# Designing a Minibinder Against a RiboL-PSP-HEPN Domain Protein

The target is the RiboL-PSP-HEPN domain-containing protein from Alphaproteobacteria.

Target sequence: MIAKSYILENLRNLDAAYKKADSAKHGLYFSKLAVLELCGWIEISMDDMVDRFSKRVLNNEDNLKYVTKDVIRKTSGFDYKQNFRMMIVKTAGICNCERIEDSIPPAVLVPFAAELGNLKSVRDRLAHTYVKGTTASIDAPSVTKARFEPIFVGLKAFDEKLRSIN

Starting binder, 80 residues: GRKKYWRLIIKFYRLMLEYLDTLDDLSEESLEEVKEKLKEKFLEYASSDDDSDDDDIEEAERIFDRFFKQFMEIFKSDKK

Every structure and every binding effect described here was computed; nothing was measured in a laboratory.

## Helix 3 beside A127 and Y130

The first mutant, built like every later one on the running best (at this point the starting design), carried two substitutions in the binder's third helix: F to P at position 67 and E to D at position 73. It came out behind in the prediction. F67 had rested against the target's A127, while E73 only grazed the target's Y130. With both changes in place, the model no longer settled on a reliable arrangement of the two proteins. Proline tends to disrupt helices, so P67 is a plausible cause, but the pair was not separated. The starting design remained the running best.

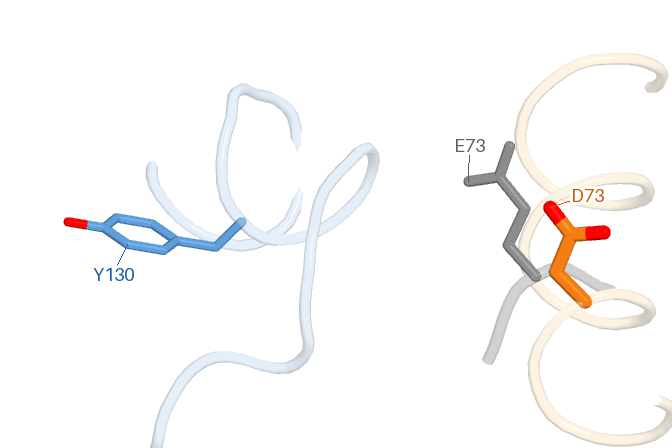
E to D at position 73, with the old side chain in gray, the new one in orange and the target's Y130 in blue. Throughout, dashed lines are the polar contacts of just the one model drawn; the discussion ignores those that don't recur across predictions.

## The start of helix 1, near S76

The next mutant changed R to E at position 2, near the beginning of the binder's first helix. Predicted affinity stayed about the same, so the substitution was not carried forward. R2 had made only slight contact with the target's S76. E2 sat close to the target's D124, another negative charge, which should be mildly unfavorable. Elsewhere, the binder's F67 gained contact with the target's Y130. Those two shifts may have offset each other.

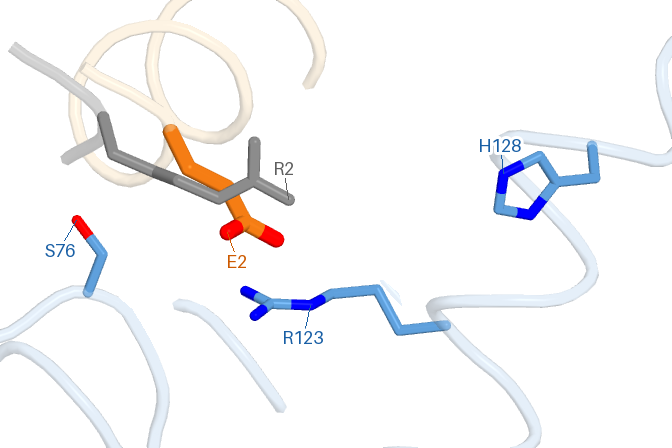
R to E at position 2, with the target's S76, R123 and H128.

## Position 71 against Y29

Two substitutions came together here: S to A at position 48, in helix 2, and F to L at position 71, in helix 3. Predicted affinity increased by a large margin, and this mutant became the running best. Position 48 had no steady contact with the target before or after. F71 had lain against the target's Y29 and hydrogen-bonded to it through its own backbone; L71 kept the side-chain contact but lost that bond. In return, Y13 of the binder formed a backbone hydrogen bond to Y29, M16 reached Y29, and D24 touched the target's H26. The smaller leucine may have let helix 1 sit closer to Y29, though a contribution from A48 can't be excluded.

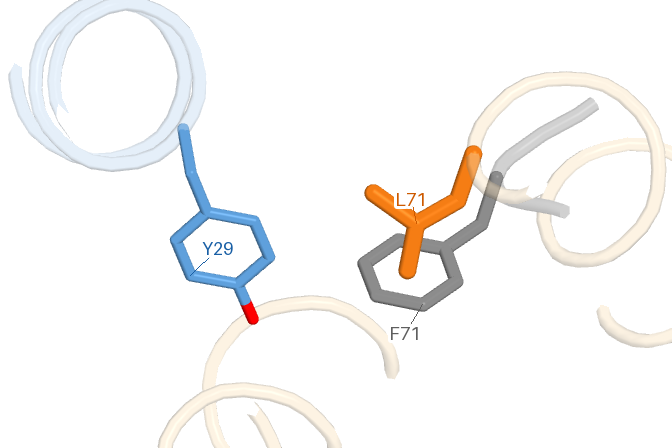
F to L at position 71, with the target's Y29.

## The face of helix 1, from W6 to R14

W to F at position 6 was tried alone, and the mutant came out far behind in the prediction. In the running best, W6 lay across the target's L36, R123, D124 and A127, touching both greasy and charged residues. With F6, the predicted complex lost its definite arrangement. Phenylalanine is also aromatic but smaller, so it probably could not cover as much of that surface. W6 stayed.

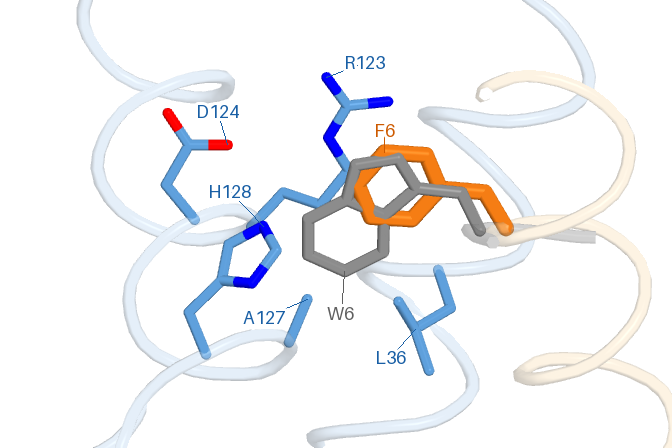
W to F at position 6, with the target's L36, R123, D124, A127 and H128.

R to A at position 14 was another single substitution, and it caused a large drop in predicted affinity. R14 had formed a salt bridge with the target's E37. Alanine is short and uncharged, so it cannot replace that attraction, and the binder lost its well-defined placement. The loss of the charge pair is the likeliest explanation, and R14 was retained.

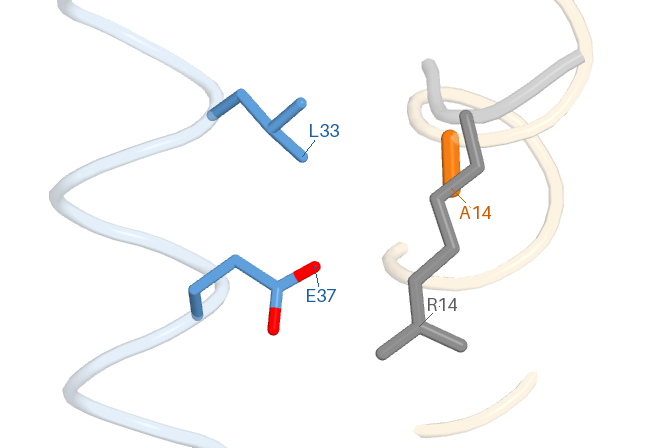
R to A at position 14, with the target's L33 and E37.

## K3 and the acidic patch around D47

The following mutant paired K to D at position 3 with E to D at position 73. It fell far behind the running best in the prediction. K3 had formed a salt bridge with the target's D47, and its side chain had hydrogen-bonded to the backbone of the target's I72 and T75. D3 instead lay near the target's E43, negative beside negative, and kept only a hydrogen bond to S76. The binder's R2 picked up a salt bridge with D47, evidently not enough to compensate. Position 73 had no steady contact either way, so the reversed charge at position 3 is the more likely culprit, though the pair leaves some doubt. The running best did not change.

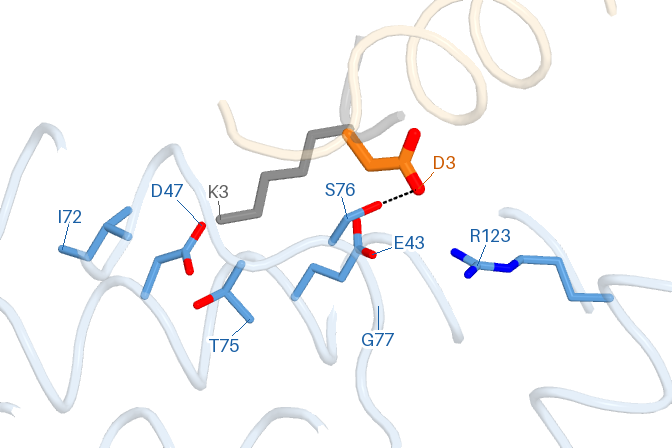
K to D at position 3, with the target's E43, D47, I72, T75, S76, G77 and R123.

## I9, W6 and the neighboring end of helix 1

I to L at position 9 looks like a gentle change, yet predicted affinity decreased sharply. I9 had rested against the target's L36. L9 is equally greasy and the same size, differing only in where its side chain branches, but the model could not place the binder with any certainty. That difference in shape may matter in a tight spot; the contacts alone do not explain so large a loss. The isoleucine was kept.

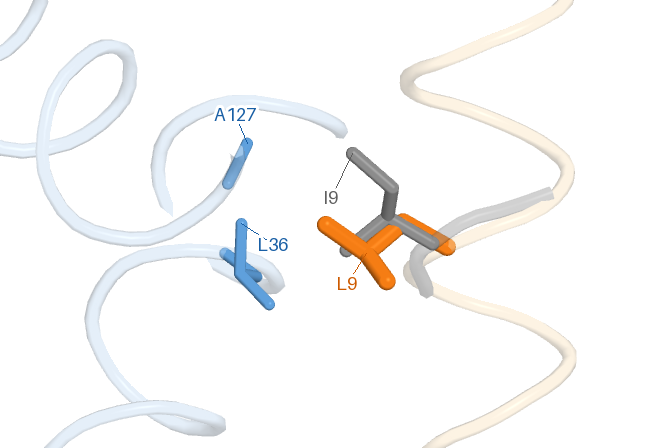
I to L at position 9, with the target's L36 and A127.

Next came R to H at position 2 together with W to M at position 6. This mutant also came out far behind in the prediction, and neither substitution was kept. R2 had been touching the target's S76, and W6 still covered L36, R123, D124 and A127. Both sets of contacts lost their definition. Methionine is flexible and lacks the broad aromatic ring, which probably hurt, but the contribution of H2 was not isolated.

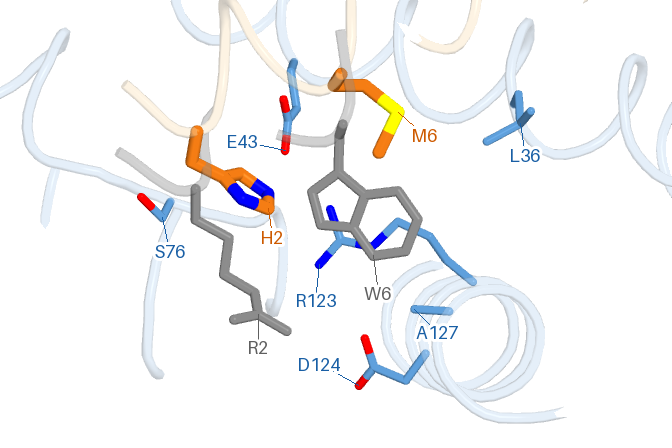
W to M at position 6 and R to H at position 2, with the target's L36, E43, S76, R123, D124 and A127.

R to E at position 2 was then tried again, this time with K to M at position 76 in helix 3. Predicted affinity increased, and the double mutant became the running best. The contacts do not show why. E2 still touched the target's S76 but lay near the like-charged D124, position 76 had no steady contact with either residue, and the binder's D78 lost its contact with the target's K25. The gain belongs to the pair.

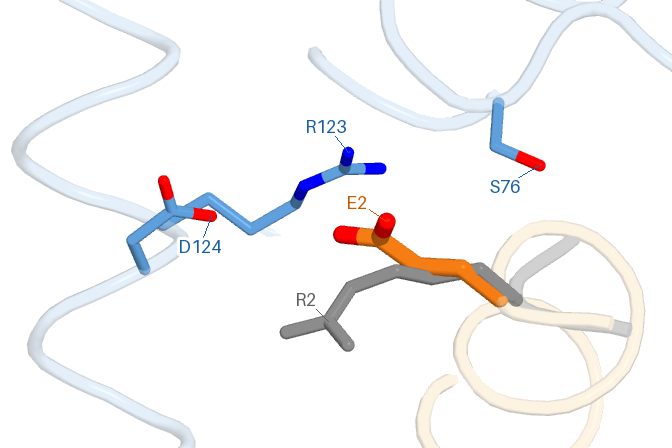
R to E at position 2, with the target's S76, R123 and D124.

## Helix 1 and helix 3 around Y29, F30 and K32

L to N at position 17 and L to F at position 20 were made together, and the result was far behind the running best in the prediction. L17 had touched the target's Y29, F30 and L33 and made a backbone hydrogen bond to Y29; L20 had touched H26, Y29 and F30. The mutant had no dependable pose. Asparagine's polar side chain is a poor match for such a greasy surface, and phenylalanine's extra bulk may also have interfered. Which mattered more is unresolved, and both leucines stayed.

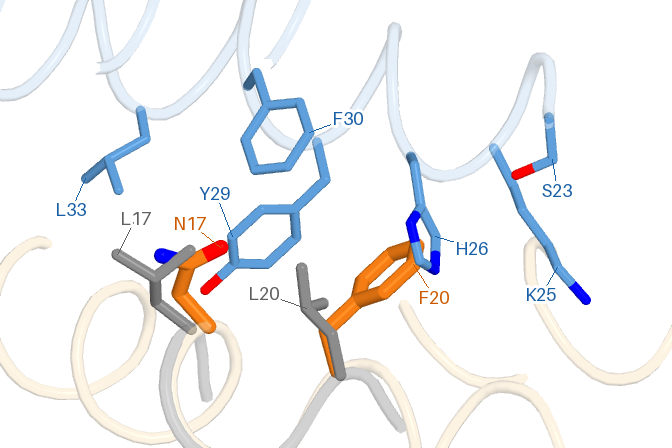
L to F at position 20 and L to N at position 17, with the target's S23, K25, H26, Y29, F30 and L33.

I to E at position 74, alone in helix 3, came out ahead in the prediction and was carried forward. I74 had touched the target's K25 and L28. E74 kept its contact with L28 and added a salt bridge with the target's K32. A negative side chain suits this lysine-bearing stretch, and that new attraction probably accounts for the gain.

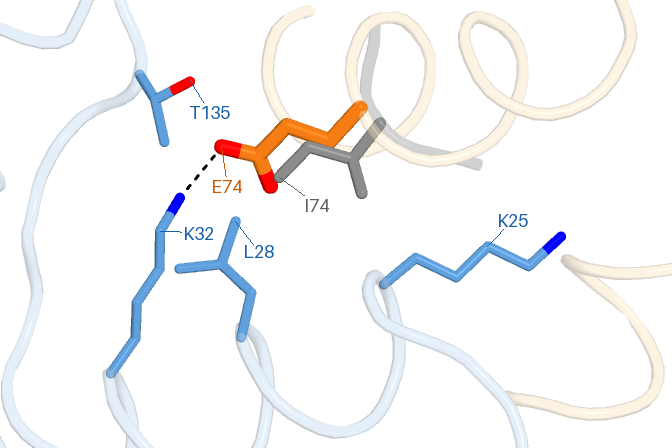
I to E at position 74, with the target's K25, L28, K32 and T135.

## Helix 1 along L36, E37 and D47

The next pair, I to R at position 10 and D to K at position 21, lowered predicted affinity. I10 had rested against the target's L36; R10 touched both L36 and E37. Position 21 only brushed H26 in either form. The binder's D51 gained a salt bridge with the target's R73, while D24 lost its contact with H26. Placing a charged side chain against greasy L36 may have cost more than the added contacts returned, but K21 could have contributed. The running best was unchanged.

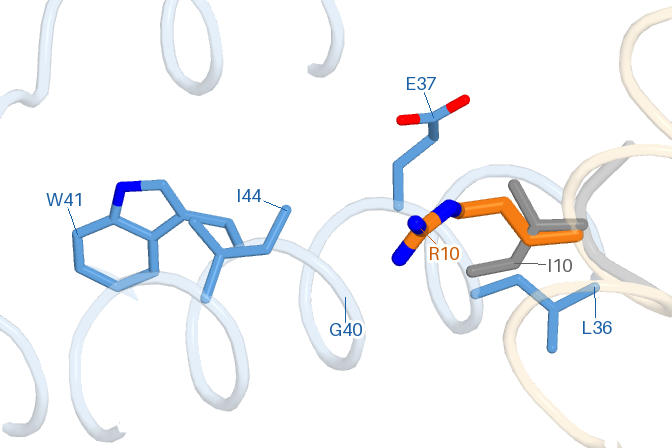
I to R at position 10, with the target's L36, E37, G40, W41 and I44.

I to P at position 10 was combined with E to D at position 74. Predicted affinity dropped by a large margin. I10 had again been against L36, and E74 had held its contact with L28 and its salt bridge with K32; neither site was reliably placed afterward. A proline within helix 1 probably disturbed the helix. The shorter D74 might also reach K32 less well, but this pair cannot show it. Neither change was adopted.

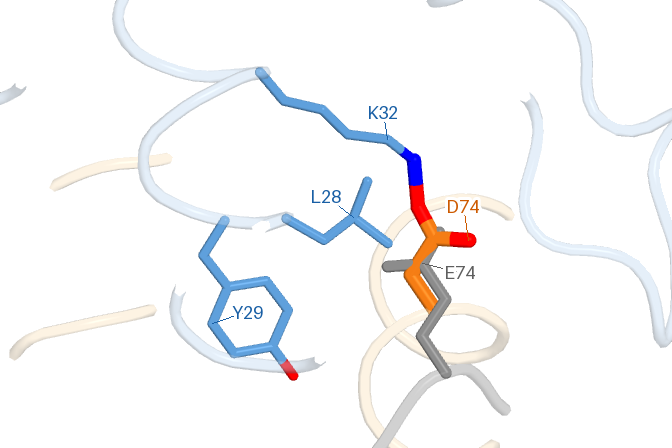
E to D at position 74, with the target's L28, Y29 and K32.

E to L at position 2 and R to K at position 14 were tested together, and the mutant came out behind in the prediction. L2 lost the steady contact that E2 had made with the target's S76. K14 preserved the salt bridge with E37, as expected from its positive charge, and even touched E37 more closely. The contacts leave it open which substitution was responsible, so E2 and R14 both remained.

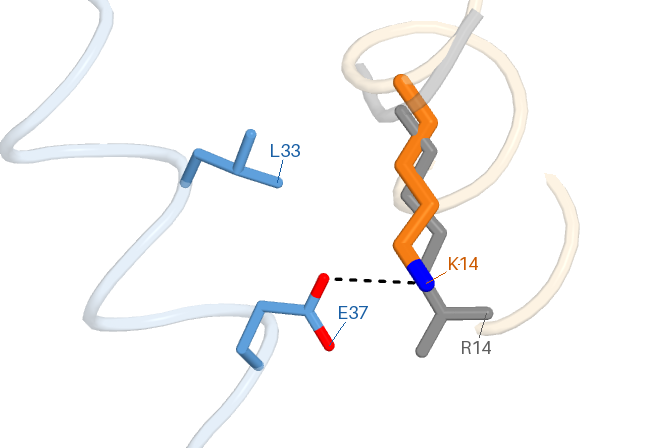
R to K at position 14, with the target's L33 and E37.

K to R at position 3 came with L to F at position 71, and this mutant landed far behind the running best in the prediction. R3 made more contacts than K3, including salt bridges with both E43 and D47, and F71 still touched Y29. Elsewhere, however, D24 lost its salt bridge with the target's K25 and its contact with H26, and R66 lost its hydrogen bond to the backbone of A127. The bulkier side chains may have shifted the binder, costing it those contacts. The running best stood.

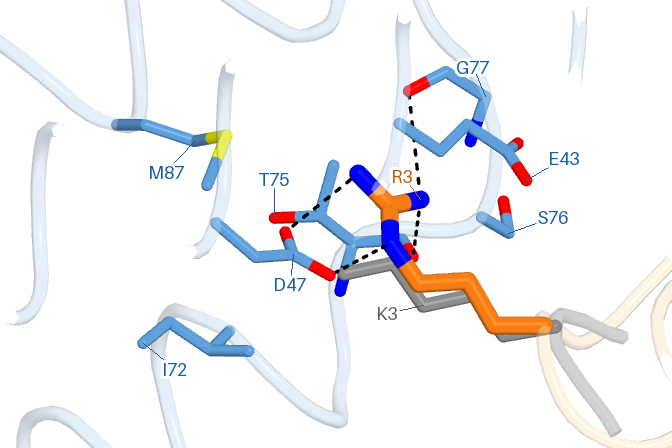
K to R at position 3, with the target's E43, D47, I72, T75, S76, G77 and M87.

## The whole interface

The overall best design is therefore the mutant that took E at position 74. It differs from the start by E2, A48, L71, E74 and M76, and its predicted affinity is far higher.

Final binder: GEKKYWRLIIKFYRLMLEYLDTLDDLSEESLEEVKEKLKEKFLEYASADDDSDDDDIEEAERIFDRFFKQLMEEFMSDKK

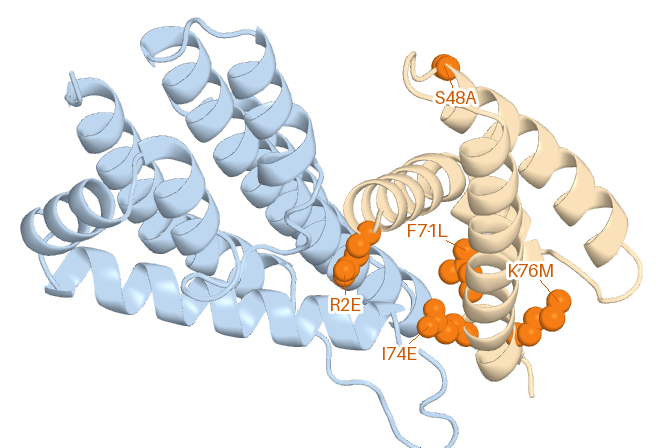
The whole final complex, with the target in pale blue, the binder in pale orange and the side chains that differ from the start as orange spheres.

## What this target wants from a binder

The predictions favor a first helix that does most of the work. At position 6 they favor tryptophan, whose broad ring spans the target's L36, R123 and A127; phenylalanine alone was a large step down. Position 9 calls for isoleucine against L36, and even leucine was poorly tolerated. Isoleucine also looks best at position 10, although its replacements, arginine and proline, were only tried in pairs.

Charge should complement the target. Arginine at position 14 answers E37, and removing its charge was costly. Lysine at position 3 suits D47; aspartate and arginine both fared worse there, each alongside another change. On helix 3, glutamate at position 74 pairs with K32 and was favored over isoleucine in a clean comparison.

Around Y29 and F30, greasy side chains at positions 17, 20 and 71 fit the surface. Leucine was favored over phenylalanine at position 71 in both directions, but never in isolation. Position 2 is harder to read, since its effect seemed to depend on what accompanied it.

The predictions advise against trimming W6, stripping the charge from R14 or placing negative charge at position 3. Proline inside either contacting helix is also best avoided, though both trials of it included a second change.